Biochemist: The target is 5-formyltetrahydrofolate cyclo-ligase from Flavobacteriaceae.

Target sequence: MNKQALRTLYKQKRAAITPTQQALLSQQIALQTLQLPIWDKQVFHCFLSILSFGEVDTSYLIRLILERGKQLVVSRTVMETVRMEHFLYDPSLIQTNNKWHIPEPQGGTLVKSEEIEVVFIPLLAYDIKGNRVGYGKGFYDHFLAECLTTTLKVGLSFFLPETAIEGIRKEDIPLDYVLTPERVFKF

Starting binder: DKEIEDALNRFLYETKMFLALLRAHIKRGEDSEEYEEYVQQALDDVIFAFNQLLKKIEEFIASQ

Predicted structure:
């Protein structure tokens, strides 16, 4: 299937996840991180979930990262430039009472992309080779291109991989791992 | 209704994203194929969010 068909399919599959399933499966995904060889790293990036979009609820993973004494980096979008700004996580600076109900940092200590050692990546679909399909607006493509090649790229998904994704370009940056509720995929 | 409110907020967010990406694309002129794809995907997301909003409104009216 091509990327566009996969986006359509997986948006529908995500919309079918109930809030109760979202919470349970997201907790299981967070526990899968304990199997990854990432915990010798110090600087972790994670997205702040938009639960109404059917995303993996990253609050459980974020709690685990903080409990293990790691630095957490979160981002806000700069829509006009298709870029993200990265900040050290400060819960007092996260605004969720806005008209969008979209959690974002409102400021704080800036972090450069090259300082980030592990990135947790939202995705719609992925394949057995570690290729990914995101929302298709370029934010993570630009972010990952700014990271060091040694930065670990970990996708989060409720779903199993596709056999193959059509239309993968040579400049597309693949994942190193994907976490699902029941298992870890390594690429 | 919380479901309508969530659907409306998503529609407004996707619309803002689409308008921002479209403006950036127009300013660049003969930009890469990549930016055209971003704008098209943003438009598709507006359409998806609008249809979800409409569905929730119809369900609410039917339940009255």
């Amino acid at each position: 299937m091509n990327k566009q068909a996969l986006r359509t399919l997986y948006k529908q599959k995500r919309a079918a996840i109930t809030p109760t399933q979202q919470a349970l499966l997201s907790q299981q995904i967070a526990l899968q991180t304990l199997q990854l060889p990432i915990w010798d790293k110090q600087v972790f990036h994670c997205f702040l979930s938009i639960l109404s979009f059917g995303e993996v609820d990253t609050s459980y993973l974020i709690r685990l990262i903080l409990e293990r004494g790691k630095q957490l980096v979160v981002s806000r979008t700069v829509m006009e430039t298709v870029r993200m700004e990265h900040f050290l996580y400060d819960p007092s600076l996260i605004q969720t009472n806005n008209k969008w109900h979209i959690p974002e940092p409102q400021g704080g200590t800036l972090v450069k992309s090259e300082e980030i050692e592990v990135v947790f990546i939202p995705l719609l679909a992925y394949d057995i080779k570690g290729n990914r399909v995101g929302y298709g607006k370029g934010f993570y493509d630009h972010f990952l291109a700014e990271c060091l090649t040694t930065t670990l790229k970990v996708g989060l998904s409720f779903f199993l991989p596709e056999t193959a994704i059509e239309g993968i370009r040579k400049e597309d940056i693949p994942l190193d791992y994907v976490l699902t509720p029941e298992r870890v995929f390594k690429f | 209704d919380k479901e309508i409110e969530d659907a409306l907020n998503r529609f407004l967010y996707e619309t803002k994203m689409f308008l921002a990406l479209l403006r950036a694309h127009i300013k660049r002129g003969e930009d890469s194929e990549e930016y055209e794809e971003y704008v098209q995907q943003a438009l598709d997301d507006v359409i998806f969010a609008f249809n979800q909003l409409l569905k929730k409104i119809e369900e609410f009216i039917a339940s009255q």

Structural biologist: All structures and binding effects here are computed predictions, not measurements.

Biochemist: Is E34H/D44E better, worse or the same as its parent, the starting binder?

Structural biologist: About the same, by prediction. In the binder's second helix, E34 has no steady contact, whereas H34 hydrogen-bonds to target R169 and E171. E44 keeps the hydrogen bond D44 makes to target Q4 and adds packing there. The extra contacts bring no net gain, so the parent stays.

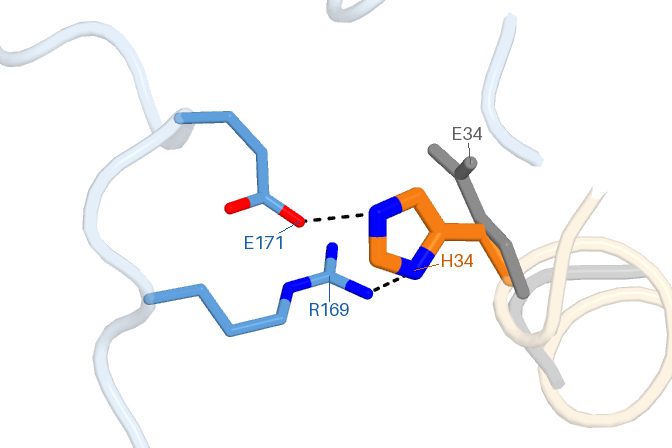
E34H beside target R169 and E171, with the old side chain gray, the new one orange and target residues blue. Only one of the repeated predictions is pictured each time, with dashes for its possible hydrogen bonds; the text goes by what most predictions agree on, which may be fewer bonds.

Biochemist: Would you expect L21D/F48Y to loosen the binder's hold?

Structural biologist: Yes, the predicted hold is far weaker. In the parent, first-helix L21 rests against target K137 and second-helix F48 against target K11. The variant cannot be placed reliably, so its contacts are unknown. Both swaps make nonpolar side chains more polar, and either could be responsible.

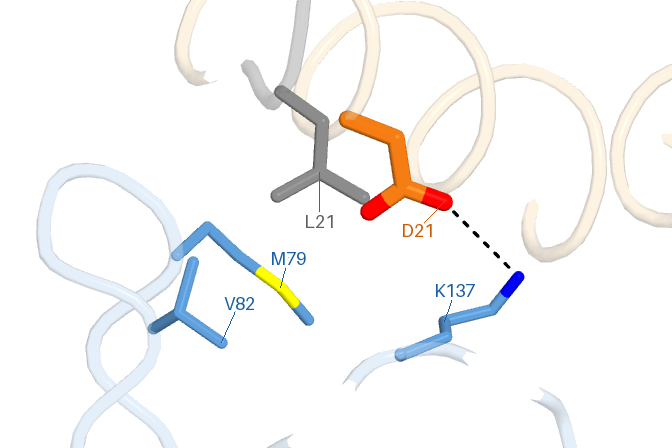
L21D with target M79, V82 and K137.

Biochemist: What's the binding outcome of R10F?

Structural biologist: A predicted reduction. Both side chains at this first-helix position lie against target F53, but contacts shift elsewhere. Binder D6 leaves target S52, and binder Y38 leaves target V82 and H142. Binder R28 and E34 also approach like charges on the target. The ring may fit only by displacing the binder.

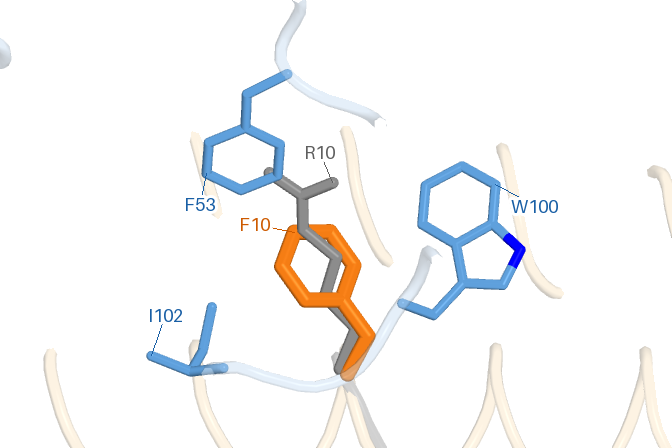
R10F with target F53, W100 and I102, the old binder overlaid on the new pose.

Biochemist: How do you rate E14I/Y35F?

Structural biologist: Very harmful, the prediction says. Binder E14 forms a salt bridge with target K137, and binder Y35 leans on target V82. The variant removes the former's charge and the latter's hydroxyl, and no trustworthy pose emerges. I suspect the lost charge, but this pair cannot separate the two.

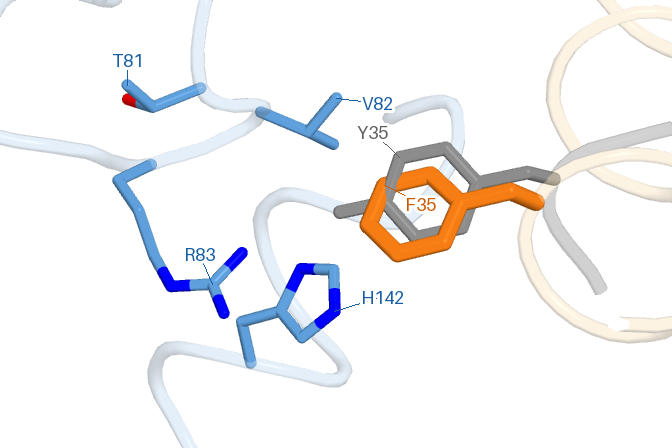
Y35F with target T81, V82, R83 and H142.

Biochemist: Would dropping N9Y/Q41N mean missing a better binder?

Structural biologist: Yes, it is predicted to bind better. In the first helix, N9 touches target W100 and hydrogen-bonds to target H101, while Y9 simply packs against H101. In the second, the shorter N41 keeps Q41's hydrogen bond to target R7 and adds one to the backbone of target G136. Either the ring or the backbone bond could help. Both swaps go into the new parent.

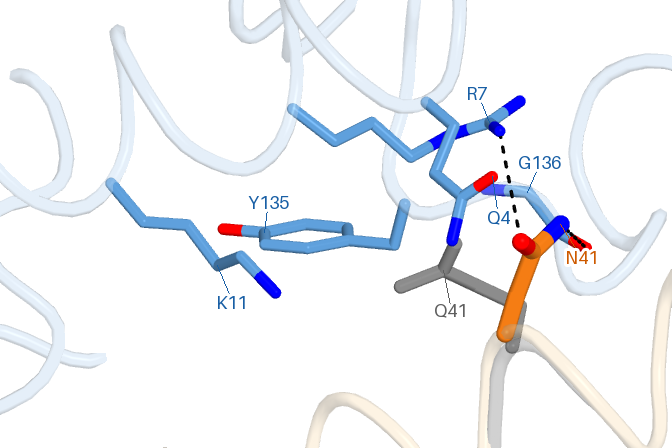
Q41N with target Q4, R7, K11, Y135 and G136.

Biochemist: What affinity change is expected for L12Y?

Structural biologist: None to speak of is predicted. Tyrosine covers target W100 from the first helix, as leucine does, while binder K16 loses touch with target M79. A larger side chain seems to offer little here.

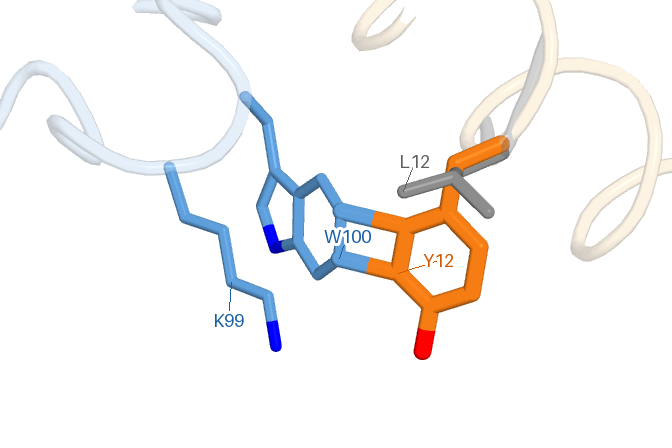
L12Y with target K99 and W100.

Biochemist: How does R10D compare with the parent?

Structural biologist: Worse, by prediction. Binder R10 sits near the like-charged target R14, so an acid looks reasonable. D10 still touches target F53 and adds a hydrogen bond to target S52, but binder D6 loses S52, as it does with R10F. Arginine's long, flexible chain may suit this spot better than a short acid or a rigid ring.

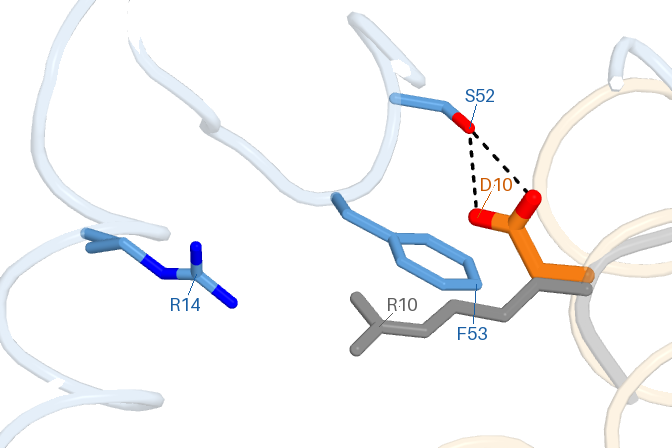
R10D with target R14, S52 and F53.

Biochemist: Would R10F/E37Q loosen the hold?

Structural biologist: Yes, sharply, in the model. F10 stays on target F53, and binder position 37 only grazes the target with either side chain. Binder D6 again loses target S52, and binder N41 loses its hydrogen bond to target R7. R10F alone hurts on the earlier parent, but E37Q's share is unclear.

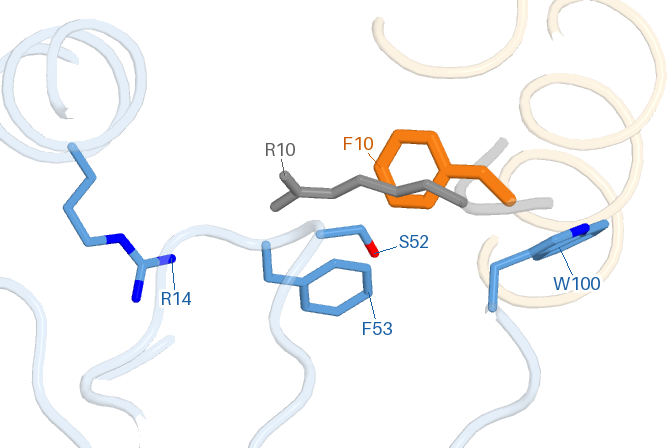
R10F with target R14, S52, F53 and W100.

Biochemist: What does E34D/A42P do to binding?

Structural biologist: It lowers predicted binding. Binder position 34 gives up a faint contact with target H142, and P42 presses on target K137, which A42 only brushes. Meanwhile binder Y35 leaves target V82, and binder Y38 leaves target K137 and G138. Proline lacks the backbone hydrogen a helix needs, so it may distort the second helix.

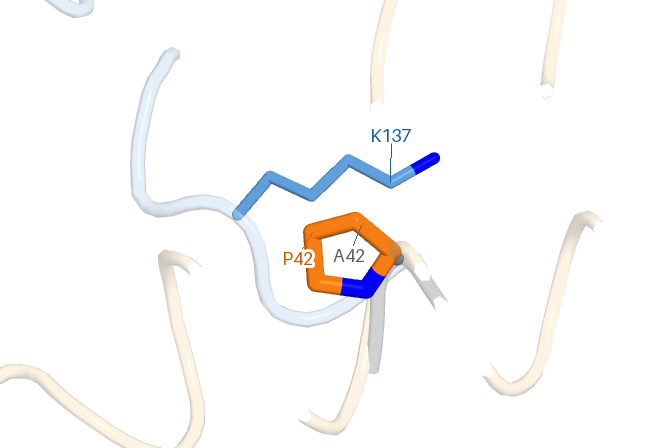
A42P with target K137.

Biochemist: How would you rate E14Q?

Structural biologist: Most likely very harmful, going by the prediction. Glutamine is about the size of glutamate and still hydrogen-bonds to target K137, but the salt bridge is gone. That points to the charge itself mattering, which also fits the E14I/Y35F result.

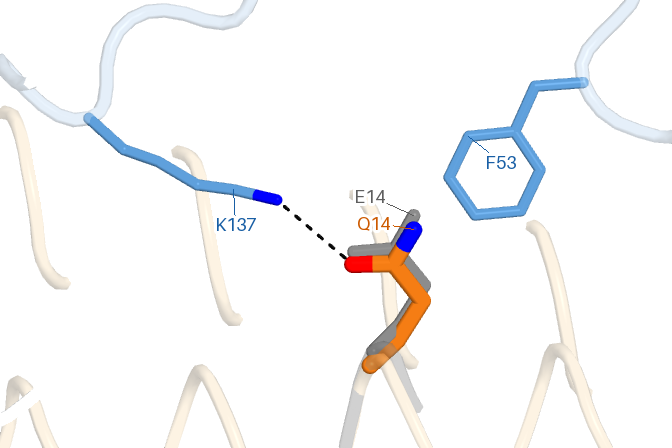
E14Q with target F53 and K137.

Biochemist: Would skipping L12M cost us a better binder?

Structural biologist: No, its predicted binding is about the same. Methionine hardly reaches target W100, where leucine makes contact. Taken with L12Y, this suggests that binder position 12 contributes little.

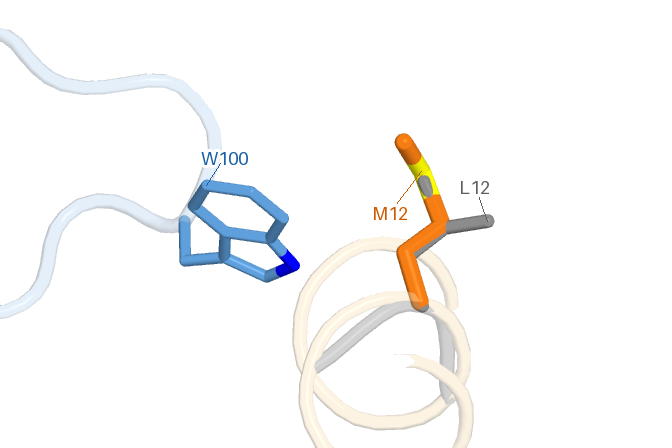
L12M with target W100.

Biochemist: What is the expected affinity change for R28K?

Structural biologist: Essentially none is expected. The swap keeps a positive charge in the binder's first helix, and neither side chain has a lasting contact with the target.

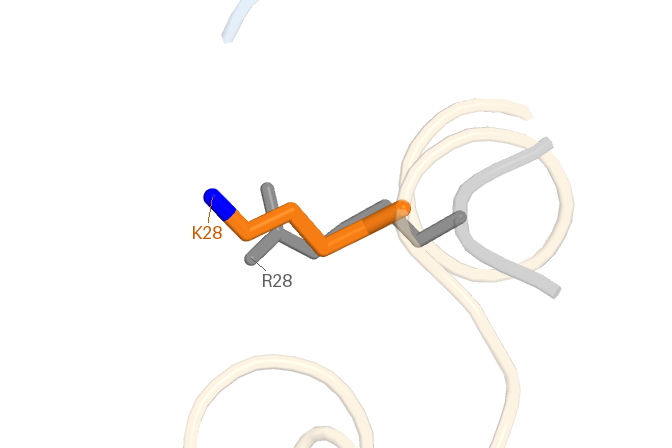
R28K, with no target residue near enough to draw.

Biochemist: Is Y38S better, worse or the same?

Structural biologist: Far worse, as computed. From the second helix, Y38 spans target V82, K137, G138 and H142. Serine reaches only K137, and binder Y35 also comes away from V82. The large ring probably fills this patch and helps seat its neighbor.

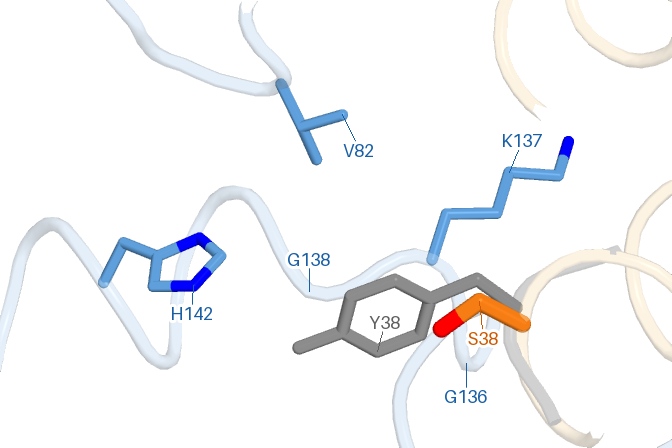
Y38S with target V82, G136, K137, G138 and H142.

Biochemist: Should D6R loosen the binder's grip?

Structural biologist: Yes, the modelled grip weakens. Either side chain touches target S52, but binder Y9 moves from target H101 to K99 and W100, and binder F48 loses target K11. The local contact doesn't explain the decline, though a long, positive side chain may shift the whole pose.

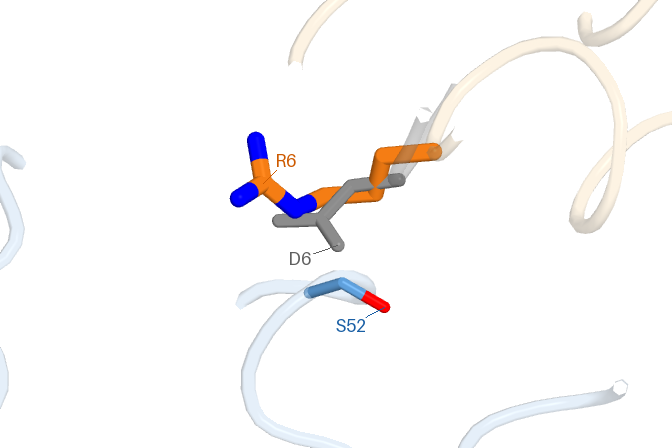
D6R with target S52.

Biochemist: What's the binding outcome of K16D?

Structural biologist: A predicted improvement. In the first helix, K16 lies against target M79 and W100. D16 gives up M79 but forms a salt bridge with target K99 and a hydrogen bond to W100. Binder Y9 gains packing on W100 and a hydrogen bond to target H101, while binder L12 loses W100. An acid apparently complements this lysine-bearing loop, and the variant becomes the parent.

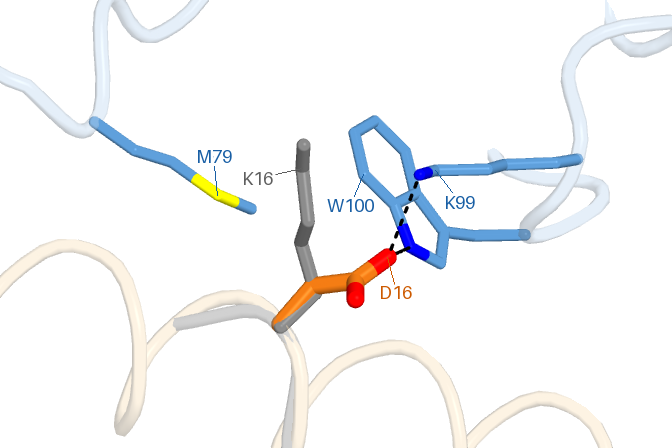
K16D with target M79, K99 and W100.

Biochemist: How do you rate E37D?

Structural biologist: Most likely neutral, by prediction. In this parent, binder E37 forms a salt bridge with target R169. The shorter aspartate loses it and just skims target G136, so that bridge seems dispensable.

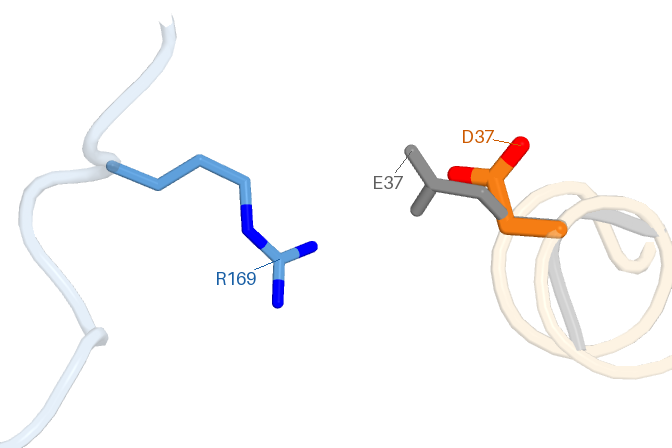
E37D with target R169.

Biochemist: Would leaving out E34D on its own mean missing a better binder?

Structural biologist: No, the computed binding is about level. Binder E34 grazes target H142, whereas D34 forms a salt bridge with target R169, and binder D44 loses its hydrogen bond to target Q4. As with H34, reaching R169 brings no net benefit. This also makes proline the likelier problem in E34D/A42P, although the parents differ.

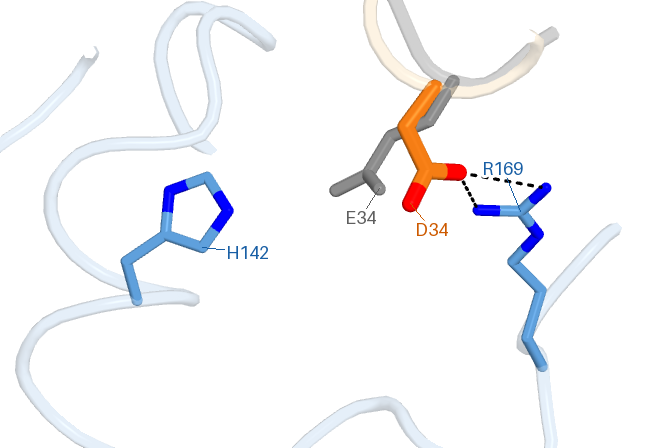
E34D with target H142 and R169.

Biochemist: What affinity change do you expect for Y13L/Y38S?

Structural biologist: A predicted decrease. Binder Y13 nestles among target F53, M79, W100 and I102, and leucine keeps all but M79. S38 loses target G138 and H142, and binder Y35 again leaves target V82. Y38S alone is very damaging on the previous parent, so Y13L's own effect remains unknown.

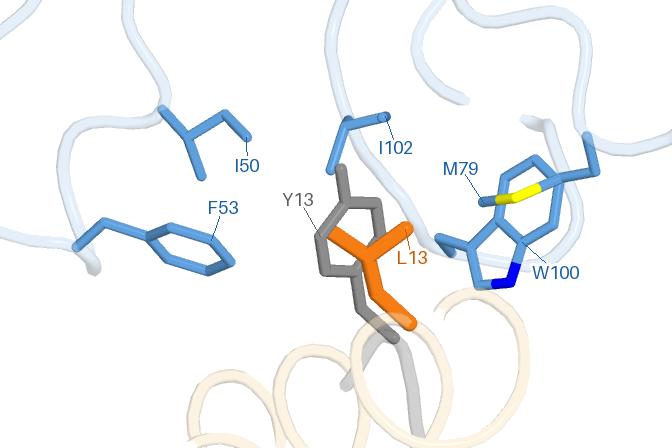
Y13L with target I50, F53, M79, W100 and I102.

Biochemist: Which design is best overall?

Structural biologist: The one carrying N9Y/K16D/Q41N. It is predicted to bind far better than the start, with a confidently modelled interface.

Final binder: DKEIEDALYRFLYETDMFLALLRAHIKRGEDSEEYEEYVQNALDDVIFAFNQLLKKIEEFIASQ

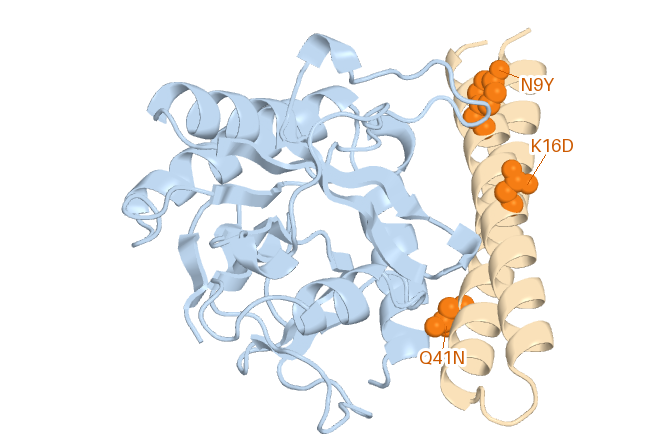
The final complex, with the target pale blue, the binder pale orange and the changed side chains as orange spheres.

Biochemist: What does this target want from a binder?

Structural biologist: The predictions favor acids facing its lysines: binder E14 at target K137 and binder D16 at target K99. They also favor a large ring at binder position 38, across target G138 and H142. Binder Y9 at target H101 and N41 at the target G136 backbone are favored as a pair, and D6 and R10 are worth keeping beside target S52 and F53.

Binder Y13, M17 and A20 cover the nonpolar patch around target M79, and binder D45 bridges target K11 and K137, but no single swap probes these. Binder positions 12, 28, 34 and 37 tolerate the individual swaps tried, and contacts with target R169 seem to earn little.

The predictions argue against neutralizing binder E14, shrinking Y38, putting arginine at position 6, or putting phenylalanine or aspartate at position 10. With less certainty, they also discourage proline in the second helix and making L21 and F48 more polar together.